A nanobody against the thiamine S protein of Methanoplanus

A phenylalanine on a short helix gave this site on the Methanoplanus thiamine S protein its most distinctive feature, an aromatic ring amid aliphatic, polar and acidic neighbours. Every structure and effect reported here came from computational prediction, not measurement.

Target sequence: MRCKFTLTKENITKEAEFEEGTPLSDLLFNCGIIPDTVIIELNGRIIPEDEPAEEADYDVVTTASRG

Starting nanobody: QVQLQESGGGLVQAGDSLRLSCAASGRTDSIEIMGWFRQAPGKEREFVAGIYVSDDSAHYADFVKGRFTISRDNVKNTVYLQMNSLKPEDTAVYYCAASTVTIIGGEPEYSLYWGQGTQVTVSS

Co-folded model of the target and the binder:
Amino acid sequence: MRCKFTLTKENITKEAEFEEGTPLSDLLFNCGIIPDTVIIELNGRIIPEDEPAEEADYDVVTTASRG
Amino acid sequence: QVQLQESGGGLVQAGDSLRLSCAASGRTDSIEIMGWFRQAPGKEREFVAGIYVSDDSAHYADFVKGRFTISRDNVKNTVYLQMNSLKPEDTAVYYCAASTVTIIGGEPEYSLYWGQGTQVTVSS
Repeated sequence: MRCKFTLTKENITKEAEFEEGTPLSDLLFNCGIIPDTVIIELNGRIIPEDEPAEEADYDVVTTASRG
Repeated sequence: QVQLQESGGGLVQAGDSLRLSCAASGRTDSIEIMGWFRQAPGKEREFVAGIYVSDDSAHYADFVKGRFTISRDNVKNTVYLQMNSLKPEDTAVYYCAASTVTIIGGEPEYSLYWGQGTQVTVSS
């Protein structure tokens, strides 16, 4: 399965390949993006990063760091 | 190829501290980030903490609330998780993870590596 992450502030797109059931946080980490530094959006909805990934083009919005 | 080896888990009481270690070996020069995930029985794996190799900037899941600190020893390619003020809900298998990137045929290729996991059990 494949999906895309578009970092909307940076205007960068990253692609990920995954097996069904893989959490979005695993794919973000695989792409060099630390989870909890971003908000994931799909079709105008915020998607929790602990949900399984789907074949979709996700928007990824970098948020302010707490650390 | 990268190999990750965790250590430092164990059984402790609520309020105690533990320090987890994860040593990376193999093609470690391609690592971009290292971090920790955890998985409690019957739950999905969740992100705990991560660190960028380039500048050692650290980031944490909200539930950490300043109780955990991630750090890295660049010379040893080892990452640590200092866990303070442990609670029973922190009971889980903790997995070290590393993400690498290499350029093959002019294109970046990303790979994700996991350690075997180390059990942390916090009793009341």

Numbering runs sequentially along each chain, without an antibody scheme. In the starting model, that ring, target Phe29, met binder Ile33, Phe37, Ala97, Ser99 and Leu112. Target Ile34 lay against binder Ile33, Phe47, Tyr52 and His59, while binder Arg45 formed a salt bridge with target Asp26. Each round mutated the current lead, initially this nanobody, and was judged against it. Mutations were carried forward only when a variant became the lead.

Round 1. The p.Thr102Val + p.Ile104Glu variant's predicted affinity for the target was maintained. Neither CDR3 position touched the target steadily before or after, which probably explained why even a new charge was tolerated.

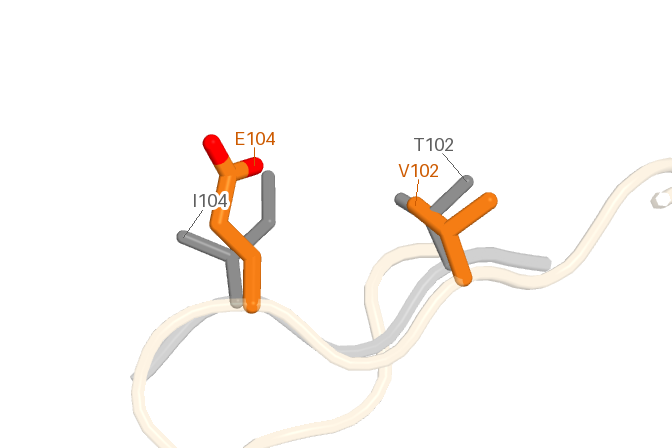
The p.Thr102Val + p.Ile104Glu positions, with no target residue near enough to draw; close-ups show old side chains gray, new ones orange and target residues blue. Each close-up shows one of several predicted models, with close polar atoms joined by dashes; the text follows the consensus of the predictions, so the two can differ.

Round 2. When p.Ile33Val + p.Tyr110Asp was introduced, the computed verdict for binding was no real change. Binder Ile33 in CDR1 had rested against target Phe29, Gly32 and Ile34, and Tyr110 in CDR3 against target Cys31. The variant could not be placed reliably, so its contacts remained unknown.

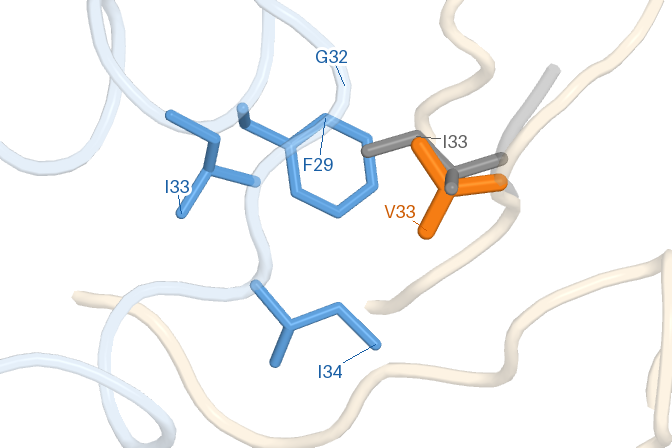
Binder p.Ile33Val beside target Phe29, Gly32, Ile33 and Ile34.

Round 3. Model output for p.Gly50Tyr + p.Ser99Ile indicated impaired binding. Binder Gly50 in CDR2 had grazed target Ile34, while Ser99 in CDR3 had hydrogen-bonded to the backbone of target Phe29 and Asn30. No dependable pose emerged; crowding by tyrosine or loss of the serine hydroxyl could have been responsible.

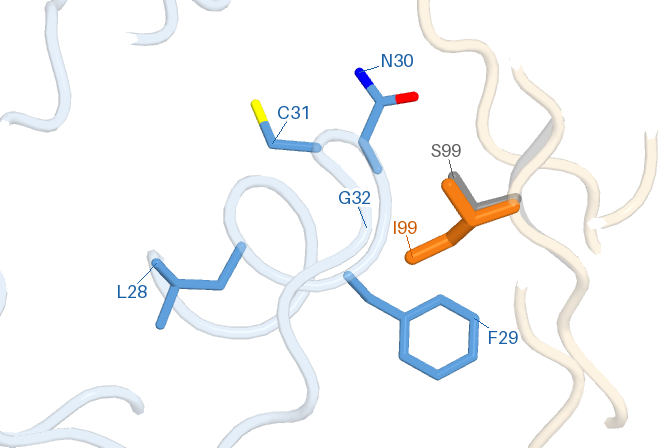
Binder p.Ser99Ile, overlaid on the earlier pose, near target Phe29 and Asn30.

Round 4. Edited by p.Ile33Tyr + p.Gly50Arg, the binder was expected to bind less strongly. Both mutations added bulk near target Ile34, and arginine also brought charge to that nonpolar patch. Poor fit was plausible, although the variant's placement was uncertain.

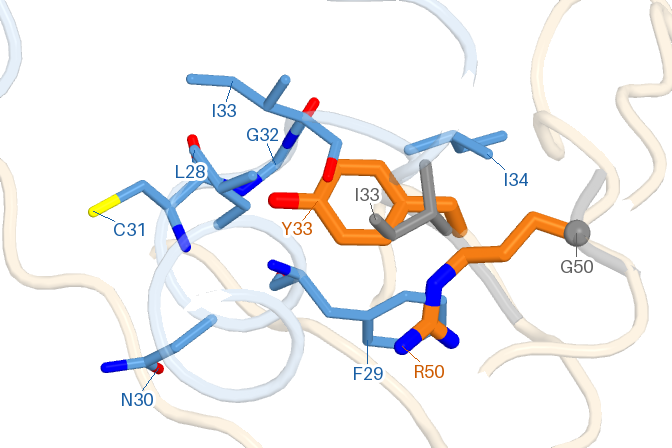
Binder p.Ile33Tyr + p.Gly50Arg, overlaid on the earlier pose, near target Phe29 and Ile34.

Round 5. For variant p.Gly35Asp + p.Leu112Phe, modelled affinity decreased relative to the current lead. Binder Gly35 in CDR1 had only brushed target Phe29, whereas Leu112 in CDR3 had contacted Phe29 and Asn30. A carboxylate or another ring may have fitted badly there, but no trustworthy pose settled the question.

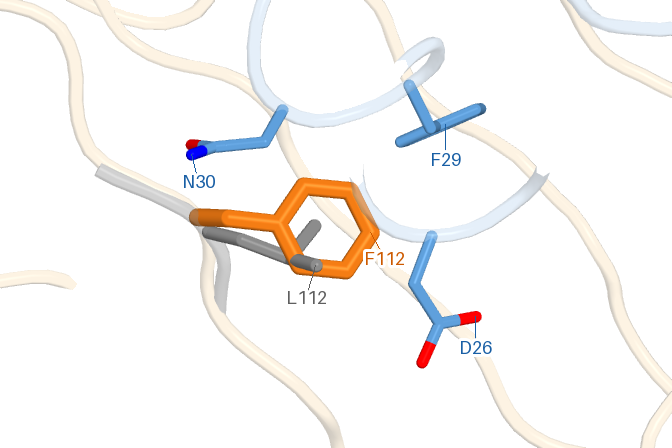
Binder p.Leu112Phe, overlaid on the earlier pose, near target Asp26, Phe29 and Asn30.

Round 6. The sequence containing p.Tyr110Trp + p.Leu112Ile was predicted to bind about as tightly as before. The mutations preserved aromatic character at the position facing target Cys31 and aliphatic character at the one facing Phe29 and Asn30. That conservatism may have sufficed, though the new contacts were unresolved.

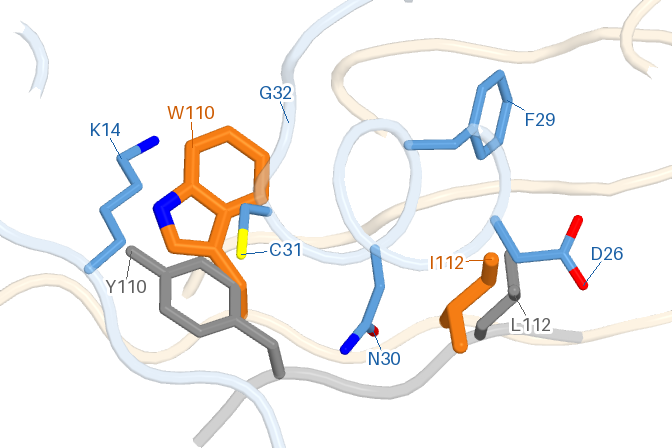
Binder p.Tyr110Trp + p.Leu112Ile near target Phe29, Asn30 and Cys31.

Round 7. The p.Tyr52Phe + p.Tyr110Gln variant's computed affinity was essentially maintained. Binder Phe52 in CDR2 kept the contact with target Ile34, suggesting that the hydroxyl was dispensable at this stage. Binder Gln110 still touched target Cys31 and added a hydrogen bond to its backbone, without evident net benefit.

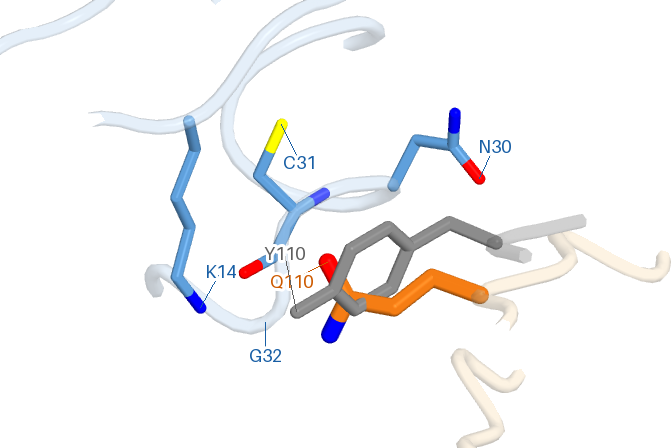
Binder p.Tyr110Gln beside target Lys14, Asn30, Cys31 and Gly32.

Round 8. With p.Gly50Leu + p.Tyr110Phe, the predicted verdict for binding was impairment, and the pose was uncertain. Binder position 110 had tolerated more drastic changes, so suspicion fell on position 50, where even a nonpolar side chain may have lacked room beside target Ile34.

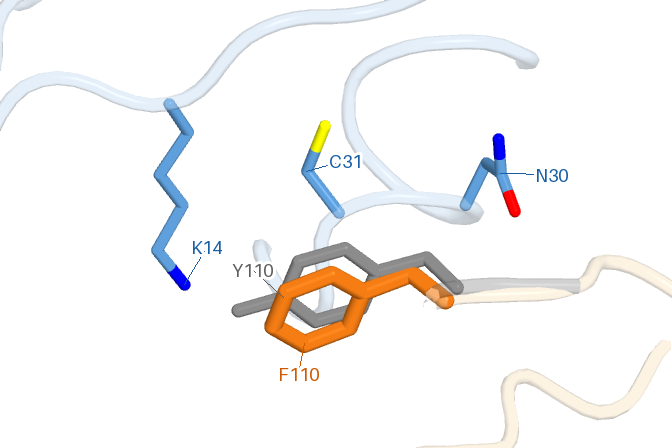
Binder p.Tyr110Phe, overlaid on the earlier pose, near target Lys14, Asn30 and Cys31.

Round 9. For p.Tyr52Val + p.Ser99Asp, the model reported impaired binding. Valine removed the ring that had covered target Ile34, and aspartate put negative charge where serine had bonded to the target backbone. Either could have been costly; no reliable structure distinguished them.

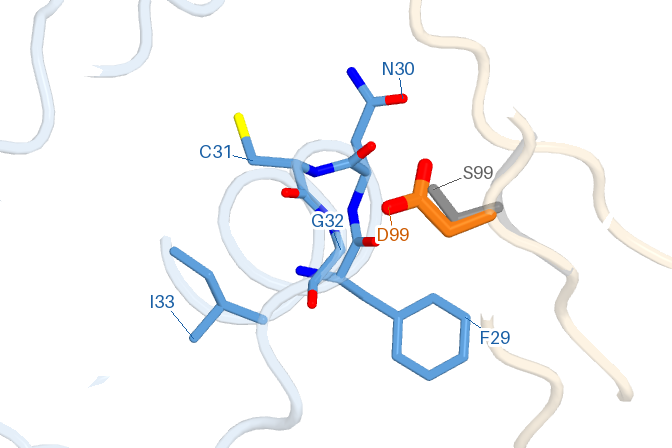
Binder p.Ser99Asp, overlaid on the earlier pose, near target Phe29, Asn30 and Cys31.

Round 10. After p.Gly50Arg + p.Ala97Leu, the binder was predicted to hold the target less strongly. Binder Ala97 in CDR3 had sat against target Phe29, so both mutations enlarged small residues facing hydrophobic side chains. Crowding was a reasonable inference, unconfirmed by any firm pose.

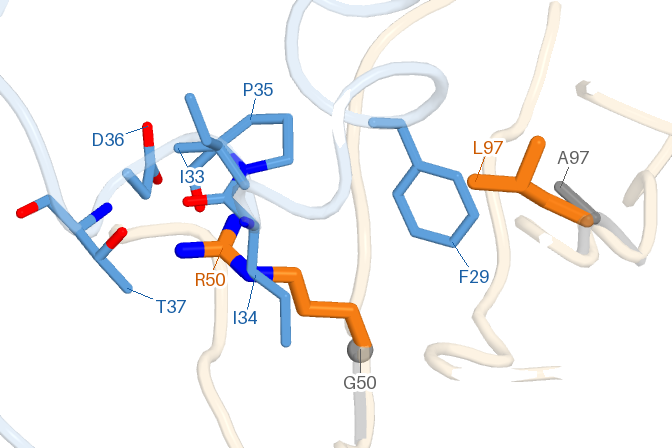
Binder p.Gly50Arg + p.Ala97Leu, overlaid on the earlier pose, near target Phe29 and Ile34.

Round 11. Variant p.Ile33Met + p.Tyr52Val had lower computed affinity than the current lead. Both original residues had touched target Ile34, and their replacements could not be placed with confidence. This second setback involving Val52 hinted that a short branched side chain substituted poorly for the ring.

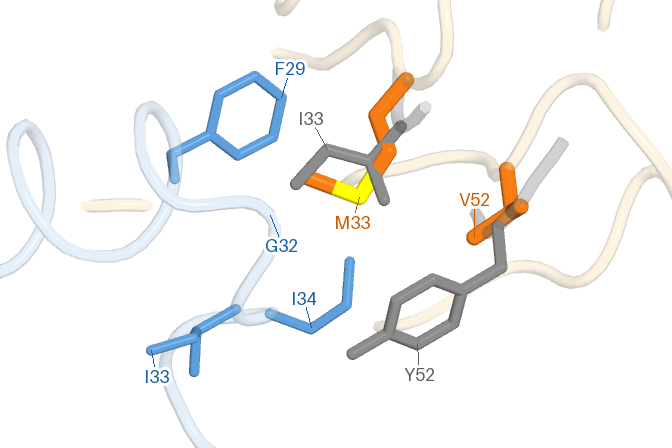
Binder p.Ile33Met + p.Tyr52Val near target Phe29, Gly32 and Ile34.

Round 12. The sequence containing p.Ala98Met + p.Leu112Pro bound far more tightly in the model and became the current lead. Binder Met98 in CDR3, like alanine, scarcely reached target Phe29. Pro112 still touched target Asn30 but gave up leucine's backbone hydrogen bond to it and the contact with Phe29. Binder Ser99 also lost its hold on Phe29, while framework Trp114 gained a hydrogen bond to target Asn30. Proline restricts the backbone and may have settled the loop favourably, although its effect was not separated from methionine's.

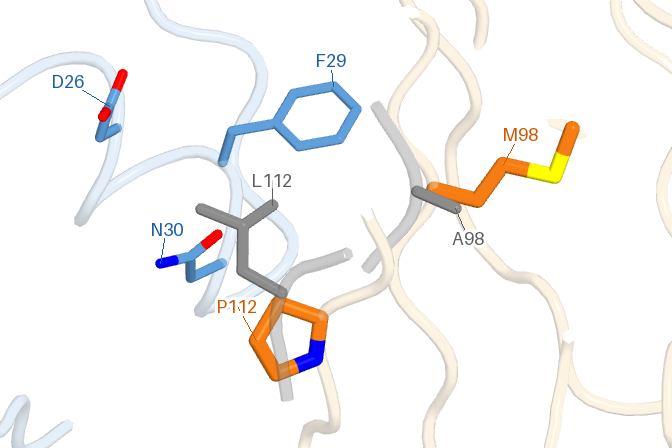
Binder p.Ala98Met + p.Leu112Pro near target Asp26, Phe29 and Asn30.

Round 13. The p.Tyr52Ile + p.Pro112Leu variant's predicted affinity decreased sharply, and its pose was unreliable. In the lead, binder Tyr52 had contacted target Ile34 and Arg66 and hydrogen-bonded to the Ile34 backbone. Isoleucine's side chain could not supply that bond, and the proline beside target Asn30 was gone too, so either loss could have mattered.

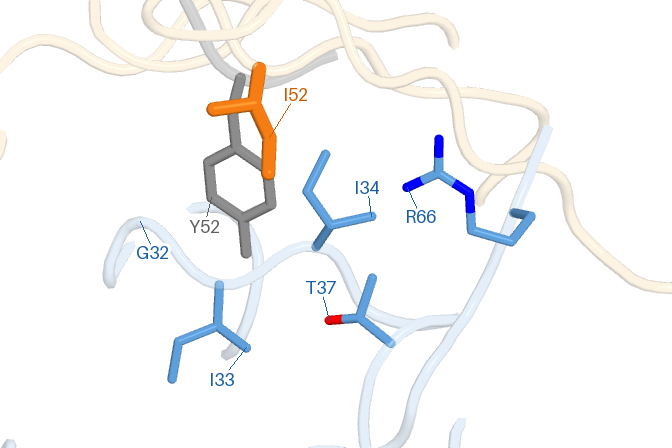
Binder p.Tyr52Ile near target Ile34, Thr37 and Arg66.

Round 14. When p.Ile51Leu + p.Ser99Val was introduced, the computed verdict for binding was improvement, and the variant became the current lead. Binder position 51 in CDR2 remained marginal to target Ile34. Val99 exchanged serine's hydrogen bond to the target Asn30 backbone for packing against Phe29 and Asn30. Compact nonpolar contact plausibly suited the ring, though Leu51 may have contributed.

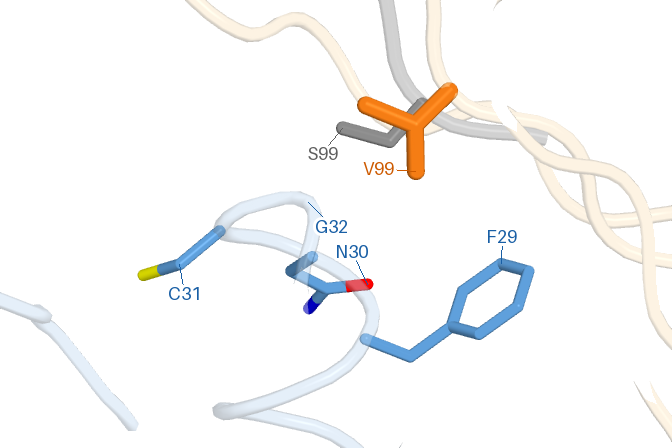
Binder p.Ser99Val beside target Phe29, Asn30, Cys31 and Gly32.

Round 15. Model output for p.Glu32Arg + p.Gly35Ser indicated severely impaired binding, with no dependable pose. Binder Glu32 in CDR1 had lacked steady target contact, and Gly35 had only skimmed target Phe29, so the contacts did not explain the loss. Charge reversal or limited room at the glycine remained possibilities.

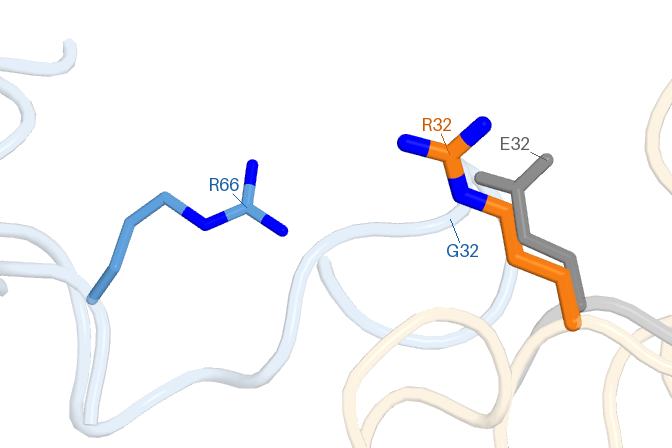
Binder p.Glu32Arg near target Gly32 and Arg66.

Round 16. Edited by p.Ala97Gly + p.Val99Tyr, the binder was expected to bind about as strongly. Binder Gly97 retained little contact with target Phe29, and Tyr99 left that ring to lie along target Asn30, Cys31 and Gly32. Binder Tyr110 lost its contacts with the last two, while Trp114 shifted from target Asp26 to Phe29. Gains and losses apparently balanced.

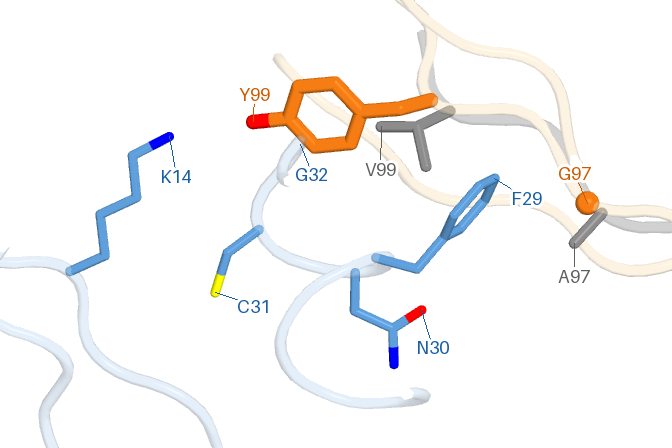
Binder p.Ala97Gly + p.Val99Tyr near target Phe29, Asn30, Cys31 and Gly32.

Round 17. For variant p.Ile33Asn + p.Val99Met, predicted affinity fell below the current lead's. Binder Asn33 still met target Phe29 and Ile34 and hydrogen-bonded to the Gly32 backbone. Met99 abandoned target Phe29 and Asn30 for Gly32, which binder Tyr110 ceased to touch. The new bond seemingly failed to repay poorer nonpolar coverage of the ring.

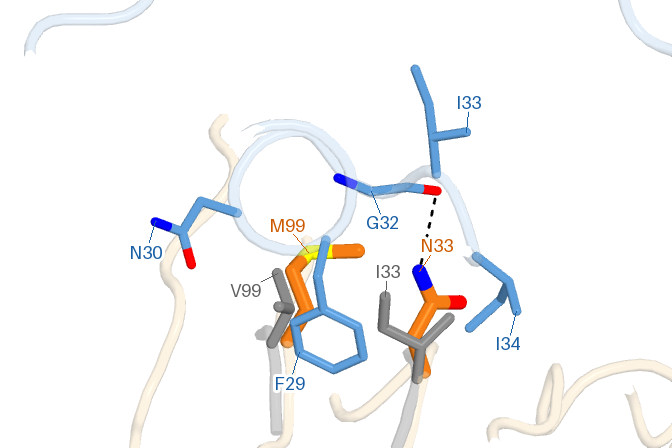
Binder p.Ile33Asn + p.Val99Met near target Phe29, Gly32 and Ile34.

Round 18. The sequence containing p.Val99Ser + p.Pro112Leu was computed to bind far more loosely. These reversions restored binder Ser99's hydrogen bonds to the target Phe29 and Asn30 backbone and Leu112's backbone bond to Asn30, but removed the bond from binder Trp114 to Asn30. Since Met98 and Leu51 remained, the result supported Val99 and Pro112 as a pair, despite their fewer hydrogen bonds.

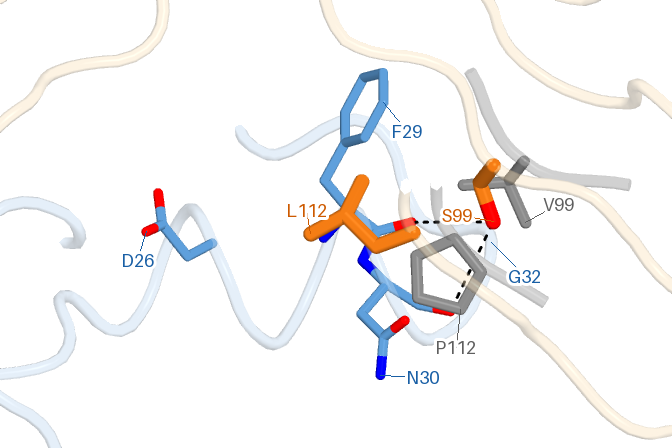
Binder p.Val99Ser + p.Pro112Leu near target Asp26, Phe29 and Asn30.

Round 19. The p.Ile31Thr + p.Tyr110Asp variant's predicted affinity increased, making it the current lead. Binder position 31 in CDR1 had no steady target contact either way. Asp110 traded tyrosine's packing on target Cys31 and Gly32 for a salt bridge with target Lys14, the likeliest source of the gain. Aspartate had brought no net gain in round 2, so its value may have depended on the remodelled CDR3 or the accompanying mutation.

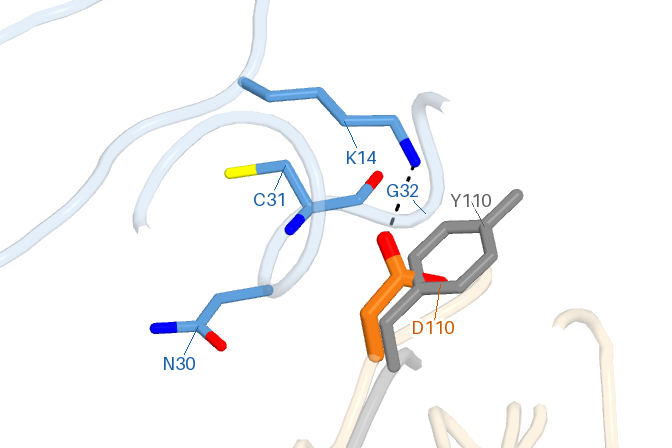
Binder p.Tyr110Asp beside target Lys14, Asn30, Cys31 and Gly32.

The best design overall carried p.Ile31Thr + p.Ile51Leu + p.Ala98Met + p.Ser99Val + p.Tyr110Asp + p.Leu112Pro. It had a confidently modelled interface and was predicted to bind far better than the starting nanobody.

Final sequence: QVQLQESGGGLVQAGDSLRLSCAASGRTDSTEIMGWFRQAPGKEREFVAGLYVSDDSAHYADFVKGRFTISRDNVKNTVYLQMNSLKPEDTAVYYCAMVTVTIIGGEPEDSPYWGQGTQVTVSS

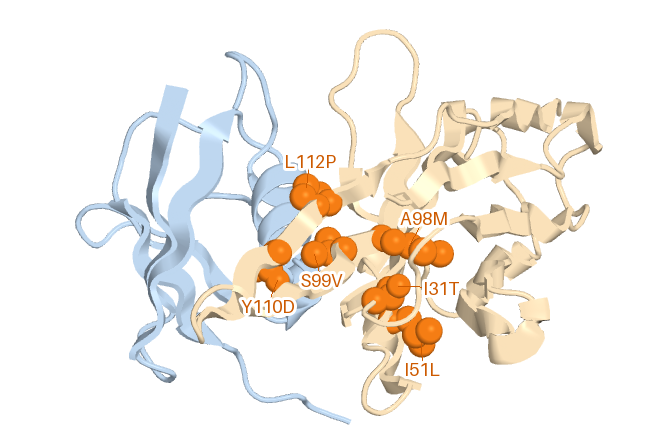
The final complex, with the target pale blue, the binder pale orange and side chains differing from the start as orange spheres.

The predictions favoured nonpolar coverage of two target residues: Phe29 by binder Ile33, Phe37, Ala97 and Val99, and Ile34 by binder Ile33, Phe47, His59 and an aromatic residue at 52. At target Asn30, they favoured binder Pro112 with a hydrogen bond from Trp114. Complementary charges completed the interface, binder Arg45 pairing with target Asp26 and binder Asp110 with target Lys14. Binder Asp62 remained near the like-charged target Asp36, an untested possible liability.

The predictions disfavoured variants that replaced binder Gly35 or Gly50, put a branched aliphatic residue at 52, or returned Pro112 to leucine, although each such mutation had a partner that could share the blame. Close nonpolar fit and well-placed charge appeared to serve this target better than additional hydrogen bonds alone.